# A nanobody against Heliobacterium Spo0A, side chain by side chain

The starting design is a 125-residue nanobody that lays its CDR loops and part of its framework across a mostly helical face of its target, the stage 0 sporulation protein A homolog from Heliobacterium.

Target sequence: MPKKVLIVDNSQFMRLLLKKMLIGTEYVVHEASSGSEAIYLWKSIQPDIATVDISMPEMDGFETIKAIKVLYPGAKIIVCSARNHESTVDDALRAGAVDYLVKPITKEKLLSMLKKIL

Starting nanobody: QVQLVESGGGSVQAGGSLRLSCAASGSGFILLGVGWFRQAPGKEREGVAALRVERGTTYYANSVKGRFTVSLDNAKNTVYLQMNSLKPEDTALYYCAAVVLRFYPDGRPSYGLYWGQGTQVTVSA

Co-folded model of the target and the binder:
């Protein structure tokens, strides 16, 4: 069964960029533009992994991770953040993320991370 | 607004039992799941147990498996954590967190995460 990746980021540009990195791979890509949308879609999509940006408005990435982990304790979540947000890596991992990617994200780093965790 | 109130904390000797409650109050929401977390002084907060309401699916951290049981009284929107065979290492401030669902007037779902204030559990040797 193909592995499902949910990309959670409020930036349409970033979602498109990450989605394009996965074109031609074995991964099936889904998108959410907010934490609430990610939680809503999680039930129907049952993603194998998600990438979550931590700078989203309304419900930030940490709150999104925590909510998903309350509902789905086995959920696998990678945090994505801008380089100047590195001080929050430990907070993301404590919120329940399995790993962390620093922007700018390359295709090689994304694929390597997915293979390591999946 | 949703409010979570924990209760049932207290002091007990090792080997004893306590039952924590997490009551969700407010209107216009559907409770989707509840997690129990704890934080001991000088330590990071950790997940202890969780329950997803739809199917009654439960999760337990390895450190509490077989000793703690989470359950739901759906009619009261209250989740319980039965803690048996307590050890001094279980001493911590215990929090519940709830994920709820609401709907905007246009039918779109809106999710919320709410935390309780915490209830102290102290286990003496």
């Amino acid at each position: 069964m193909p592995k499902k990746v949910l990309i959670v980021d409020n930036s349409q540009f970033m979602r498109l960029l990450l989605k394009k990195m996965l074109i031609g791979t074995e991964y099936v890509v889904h998108e959410a533009s907010s934490g609430s949308e990610a939680i809503y879609l999680w039930k129907s999509i049952q993603p194998d992994i998600a990438t979550v940006d931590i700078s989203m408005p309304e419900m930030d990435g940490f709150e999104t991770i925590k909510a998903i982990k309350v509902l789905y304790p086995g959920a696998k979540i990678i945090v994505c953040s801008a380089r100047n947000h590195e001080s929050t890596v430990d907070d993301a991992l404590r919120a329940g993320a399995v790993d962390y990617l620093v922007k700018p994200i390359t295709k090689e780093k994304l694929l390597s991370m997915l293979k390591k965790i999946l | 607004q949703v409010q979570l109130v924990e209760s049932g904390g207290g002091s007990v000797q090792a080997g004893g039992s306590l039952r924590l409650s997490c009551a969700a109050s407010g209107s216009g929401f559907i409770l989707l799941g509840v997690g129990w977390f704890r934080q001991a002084p000088g330590k990071e907060r950790e997940g202890v147990a969780a329950l997803r309401v739809e199917r009654g699916t439960t999760y337990y951290a390895n450190s509490v498996k077989g000793r703690f049981t989470v359950s739901l009284d759906n009619a009261k929107n209250t989740v319980y954590l039965q803690m048996n065979s307590l050890k001094p290492e279980d001493t911590a401030l215990y929090y519940c967190a709830a994920v709820v669902l609401r709907f905007y007037p246009d039918g779109r779902p809106s999710y919320g995460l709410y935390w309780g204030q915490g209830t102290q559990v102290t286990v003496s040797a």

Numbering runs sequentially along each chain, not by an antibody scheme. All structures and binding effects here are computed, and none has been measured.

From CDR3, the nanobody's Val99 sits on the target's hydrophobic Ala67, Val70 and Leu71, flanked by its own Tyr111 and Leu113. CDR2 reaches the target's Lys43 and Leu71 through Pro73, while framework Glu44 pairs with the target's Arg94. Each candidate is compared with the parent sequence, the best design up to that point.

## Where CDR1 and CDR3 meet the helices

The first candidate combines G35D, V99P and L113F. The nanobody's Gly35 grazes the target's Val70, Val99 covers the hydrophobic patch, and Leu113 rests on the target's Glu63, Lys66 and Ala67. Binding-wise, the variant is predicted to be severely impaired. No reliable pose emerges, and any of the substitutions could be responsible.

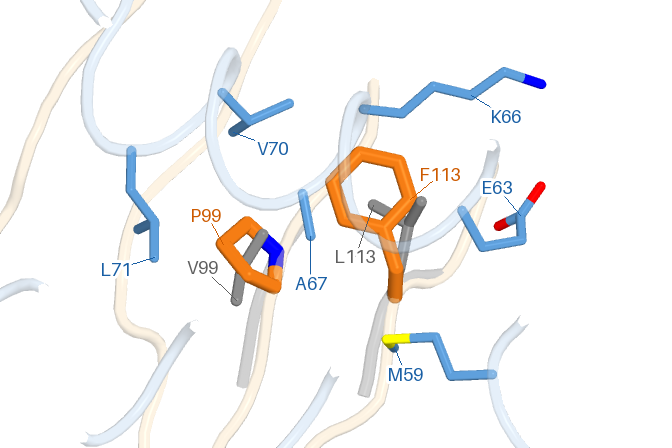
L113F and V99P overlaid on the parent's pose near Glu63, Lys66, Ala67 and Val70, with old side chains gray, new ones orange and target residues blue. The close-ups each come from a single predicted structure, whose polar contacts are dashed; the text follows the consensus of the predictions, so the two can differ.

Next, G33L replaces a glycine that brushes the target's Val70 and Leu71, and V99T alters the valine on that same patch. Following these substitutions, the target is expected to be bound far worse than by the parent sequence. The pose becomes uncertain, perhaps because leucine needs room or threonine brings a hydroxyl to a greasy surface.

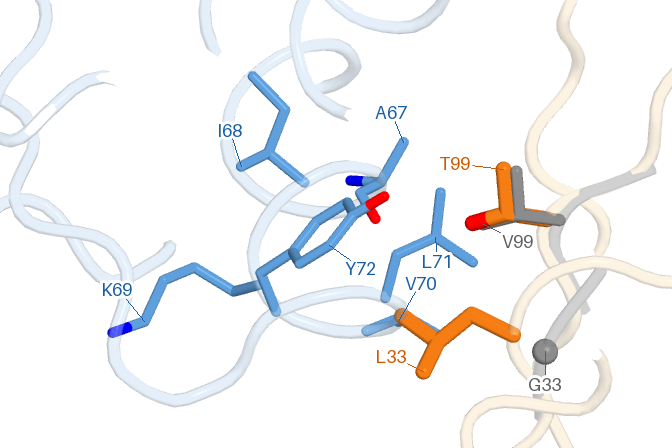
V99T and G33L overlaid on the parent's pose near the target's Ala67, Val70 and Leu71.

G33V and V99K revisit those positions, joined by Y111V, which removes a ring lying on the target's Ser36, Ile39 and Tyr40. In the model, this trio is strongly unfavorable to binding. It finds no dependable placement. Burying lysine's charge is one plausible cost among several.

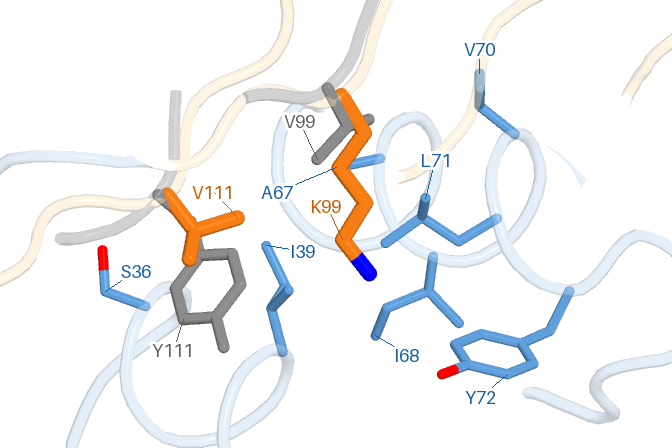
V99K and Y111V overlaid on the parent's pose near the target's Ser36, Ile39, Val70 and Leu71.

G35L and Y111W enlarge the glycine beside the target's Val70 and the tyrosine on its Ile39 and Tyr40. The sequence containing them is predicted to bind much more loosely. With no trustworthy pose, crowding at either site is only a guess.

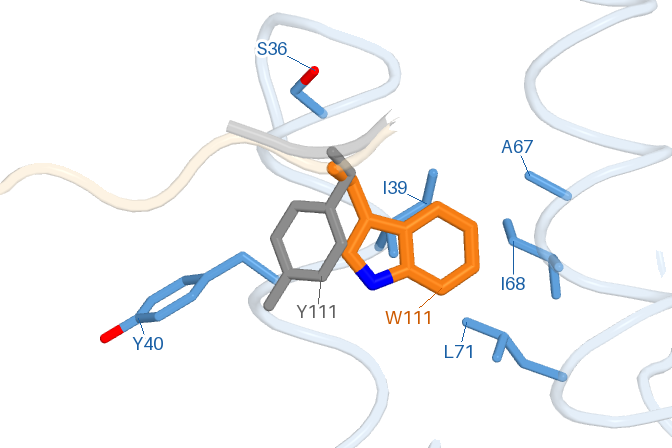
Y111W overlaid on the parent's pose near the target's Ser36, Ile39 and Tyr40.

G33F puts a ring on the glycine near the target's Val70 and Leu71, while Y111L takes away the one on its Ile39 and Tyr40. Computed binding is badly impaired, and the complex is again unresolved. Every side chain tried at 33 has accompanied a large loss, suggesting limited space, though none was tried alone.

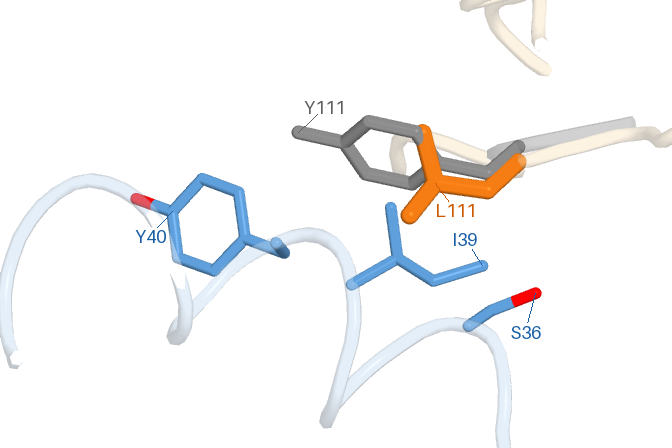
Y111L overlaid on the parent's pose near the target's Ser36, Ile39 and Tyr40.

## Around the target's Tyr40 and Leu71

G35Q changes the glycine by the target's Val70, and R52I replaces an arginine that hydrogen-bonds to the backbone of the target's Leu71 and leans on Leu71 and Tyr72. The prediction is that the target will be bound worse than by the parent sequence. No pose is convincing. Isoleucine's side chain cannot hydrogen-bond, but glutamine's bulk may also matter.

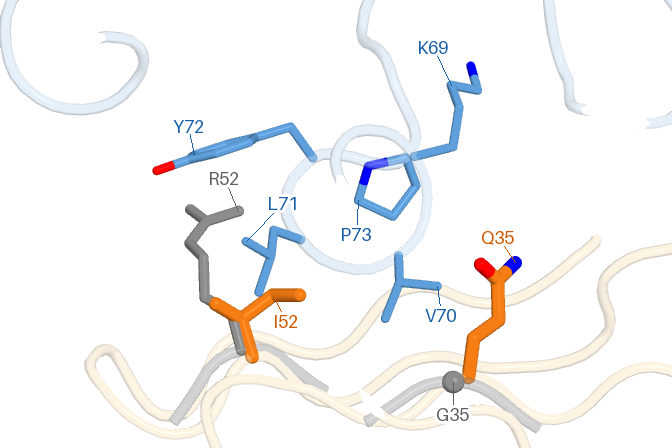
R52I and G35Q near the target's Val70, Leu71 and Tyr72.

P109G, on its own, removes a CDR3 proline resting against the target's Tyr40. It seems from the model that this is unfavorable to binding. Glycine makes no lasting contact, the nanobody's Tyr111 leaves Tyr40, and its Glu44 parts from the target's Arg94. Proline may hold the loop in a useful shape.

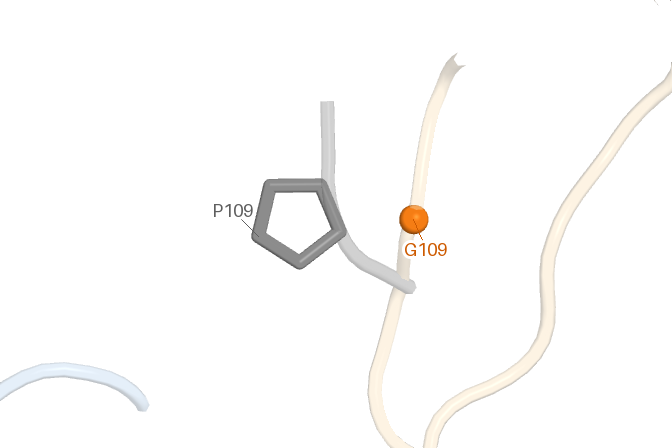
P109G with the old nanobody overlaid on the new pose and no target residue near enough to draw.

Then come L32I, Y59K and Y111N. The nanobody's Leu32 skims the target's Leu71, Tyr59 lies on Pro73, and Tyr111 covers Ser36, Ile39 and Tyr40. This sequence is expected to bind far more loosely. The model cannot place it reliably, possibly because it gives up aromatic packing on both sides of the patch.

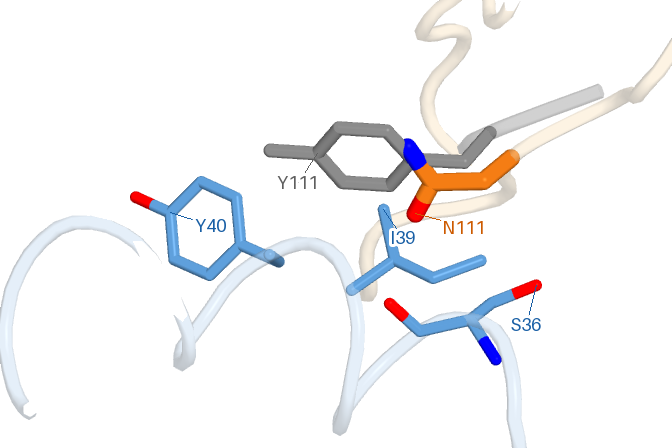
Y111N, from the three-substitution candidate, near the target's Ser36, Ile39 and Tyr40.

Y111N alone isolates the tyrosine on the target's Ser36, Ile39 and Tyr40. Predicted binding is impaired. Asparagine keeps Ser36 and Ile39 and gains a backbone hydrogen bond with Ser36, but no longer reaches Tyr40, which probably explains the cost. Elsewhere, the nanobody's Glu54 settles against the target's Lys43, and its Glu44 loses the Arg94 salt bridge. The previous candidate's larger drop implicates L32I or Y59K too.

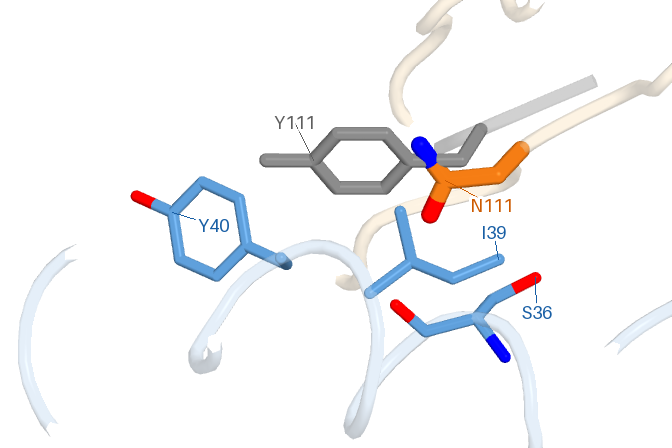
Y111N alone, near the target's Ser36, Ile39 and Tyr40.

R52G strips the arginine bonded to the target's Leu71 backbone, and L113T shortens the leucine on its Glu63, Lys66 and Ala67. After this pair, the target is expected to be bound much worse than by the parent sequence. No clear pose remains. Both substitutions remove contact surface, and their effects cannot be separated.

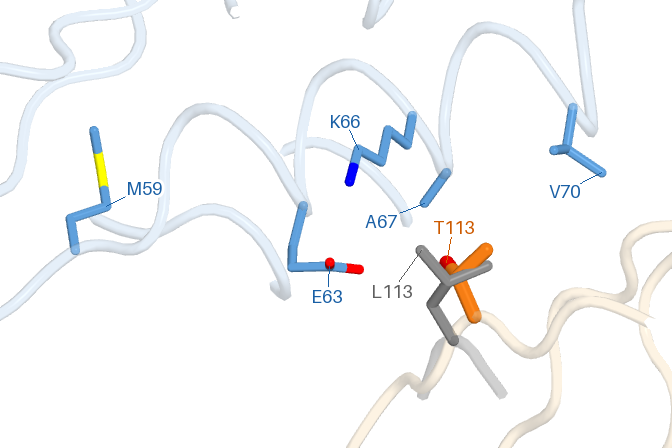
L113T near the target's Glu63, Lys66 and Ala67.

## The rim from Lys43 to Tyr72

L32E charges the leucine that skims the target's Leu71, while R108P and S110G change CDR3 residues with no regular target contact. The combination appears favorable to modelled binding and becomes the parent sequence. Glu32 forms a salt bridge with the target's Lys43, Gly110 brushes Ser36, Pro108 stays clear, and Tyr111 gains a backbone hydrogen bond with Ser36. Charge pairing is an attractive explanation, but loop reshaping could share the credit.

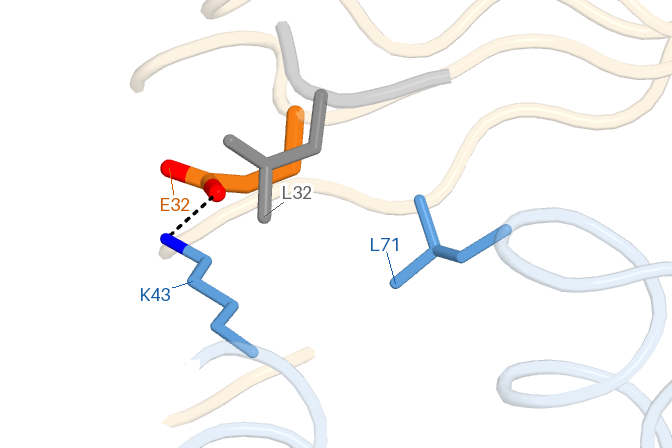
L32E near the target's Lys43 and Leu71.

R52F swaps the arginine on the target's Leu71 and Tyr72 for an aromatic ring. The resulting sequence is predicted to bind far more loosely and has no credible pose. Hydrophobic bulk apparently cannot stand in for the hydrogen bond to Leu71's backbone.

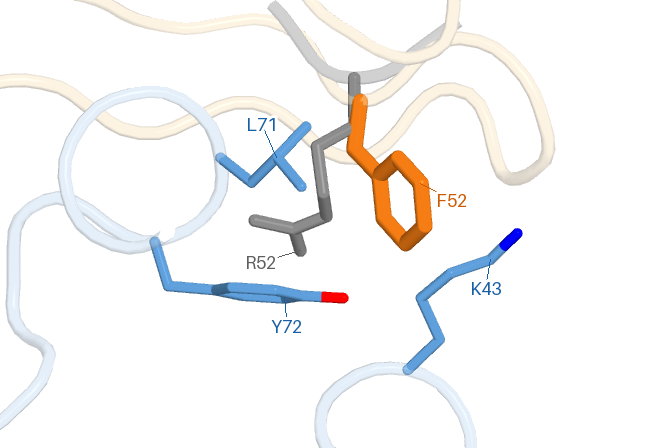
R52F near the target's Lys43, Leu71 and Tyr72.

G107P stiffens a CDR3 position that makes no consistent target contact. Binding-wise, the variant is computed to be about unchanged, so the parent sequence stays. Proline also sits away from the target, which probably explains the indifference.

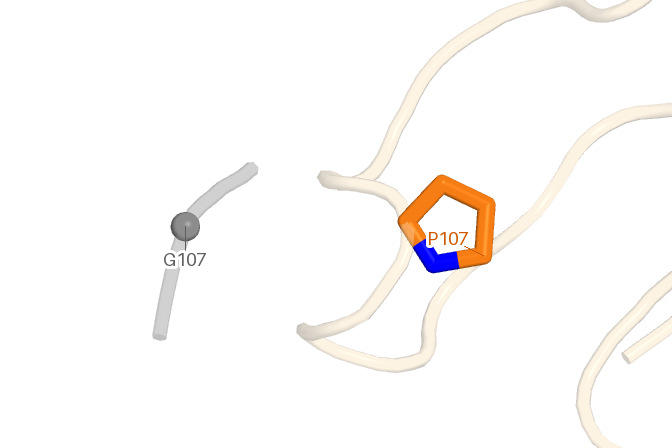
G107P with the old nanobody overlaid on the new pose and no target residue near enough to draw.

R52N shortens the arginine that bonds to the target's Leu71 backbone and leans on Tyr72. Following R52N, the target is predicted to be bound better than by the parent sequence, and the substitution is kept. Asparagine preserves the hydrogen bond while giving up Tyr72. The nanobody's Ala50 now meets the target's Val70, Leu113 settles on Glu63, and Tyr111 hydrogen-bonds to Lys43. A compact polar group may allow a closer fit, whereas phenylalanine, isoleucine and glycine offer no side-chain hydrogen bond.

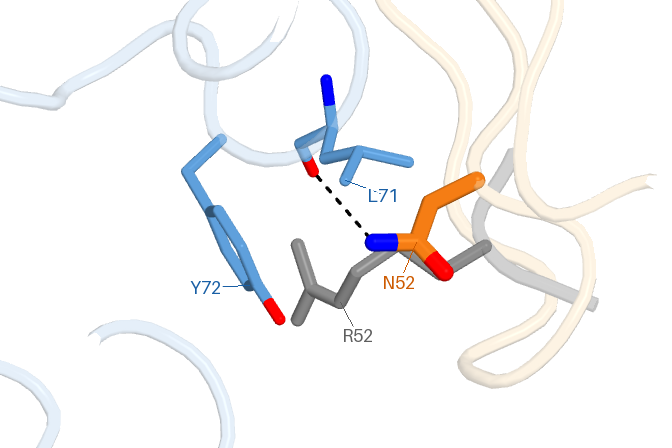
R52N near the target's Leu71 and Tyr72.

R55L replaces a CDR2 arginine lying against the target's Tyr72, and G107P returns at its contact-free position. Together they look favorable to computed binding, and both carry forward. Leu55 only grazes Tyr72, and Pro107 remains clear. The nanobody's Glu44 switches its salt bridge from the target's Arg94 to Lys66, at the price of nearing the like-charged Asp91, and Phe37 takes up packing on Lys66 as Leu113 leaves it. G107P was neutral on an earlier parent, which points tentatively to R55L, though its local contacts do not explain the gain.

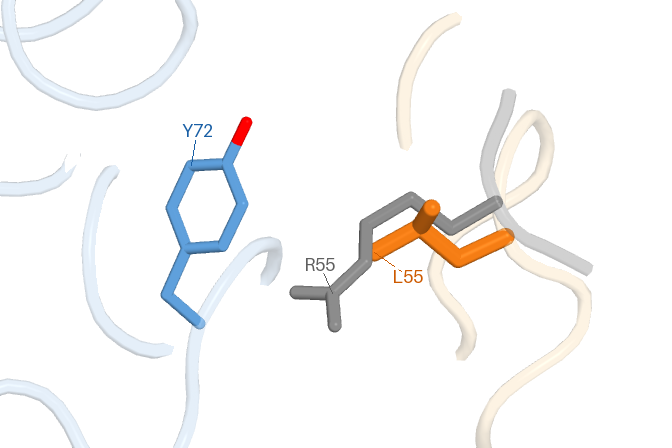
R55L near the target's Tyr72.

## The edges and center of the hydrophobic patch

E32I removes the glutamate paired with the target's Lys43, T57S changes a threonine with no stable contact, and G112K replaces a glycine brushing the target's Met59. This sequence is expected to bind more loosely. Ile32 packs against the target's Leu71, while Ser57 and Lys112 find no lasting partner. The nanobody's Phe37 and Glu44 let go of Lys66, and Leu113 returns to it. The lost salt bridges are a likely cause, although no substitution is isolated.

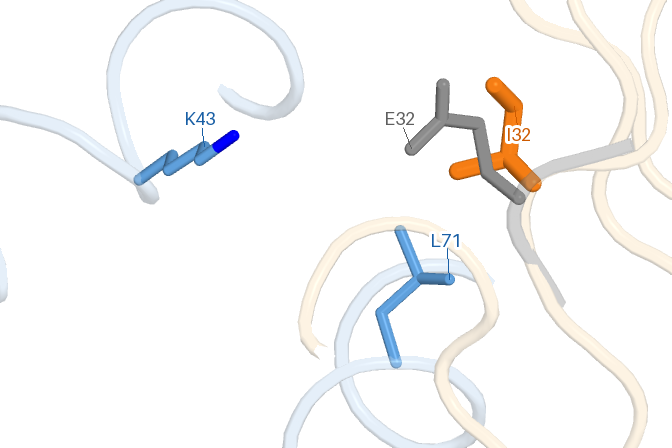
E32I near the target's Lys43 and Leu71.

G35D, now alone, changes the glycine just touching the target's Val70. Predicted binding is severely impaired, with no reliable pose. Leucine and glutamine here also appeared only in losing candidates, so lack of room is a reasonable inference, perhaps compounded by aspartate's charge.

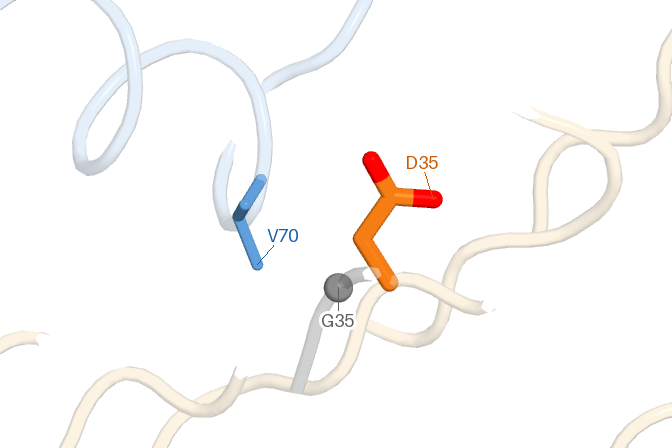
G35D near the target's Val70.

V34R changes a valine grazing the target's Val70, N52I removes the asparagine bonded to Leu71's backbone, and Y59V takes the ring off Pro73. With these, the target is expected to be bound far worse than by the parent sequence. The pose is unresolved. Losing the hydrogen bond fits the other results at 52, but the remaining substitutions could contribute.

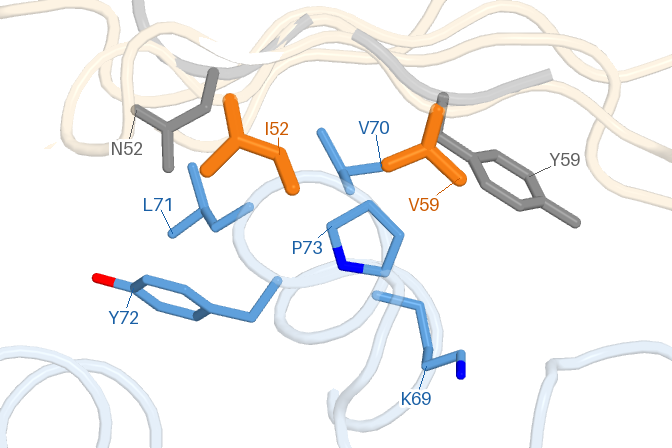
N52I and Y59V overlaid on the parent's pose near the target's Leu71, Tyr72 and Pro73.

## The whole interface

The best design carries L32E, R52N, R55L, G107P, R108P and S110G. It is predicted to bind far better than the start, with a confidently modelled interface.

Its sequence: QVQLVESGGGSVQAGGSLRLSCAASGSGFILEGVGWFRQAPGKEREGVAALNVELGTTYYANSVKGRFTVSLDNAKNTVYLQMNSLKPEDTALYYCAAVVLRFYPDPPPGYGLYWGQGTQVTVSA

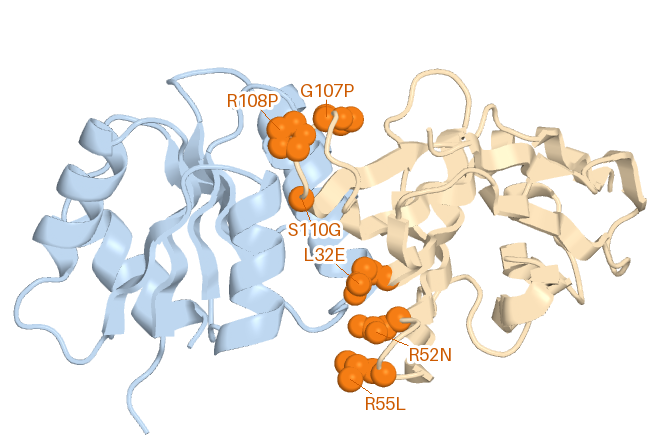
The final complex, with the target pale blue, the nanobody pale orange and side chains that differ from the start as orange spheres.

The predictions favor a nonpolar center, with the nanobody's Val99, Phe37 and Ala50 gathered around the target's Val70. Beside it, they favor Tyr111 spanning the target's Ser36, Ile39 and Tyr40, supported by Pro109, and a compact hydrogen-bonding residue at 52, best seen with asparagine, for Leu71's backbone. Val99, Tyr59 on the target's Pro73 and Leu113 on its Glu63 and Ala67 look worth keeping, though they were only changed in combinations.

At the rim, the favored design offers acids to lysines: Glu32 and Glu54 to the target's Lys43, and Glu44 to its Lys66. Framework Trp115 also lies against Lys66 and hydrogen-bonds to the target's Glu63. The predictions argue against a nonpolar residue at 52, shrinking Tyr111, loosening Pro109 to glycine, or adding a side chain at Gly35 and, less certainly, Gly33.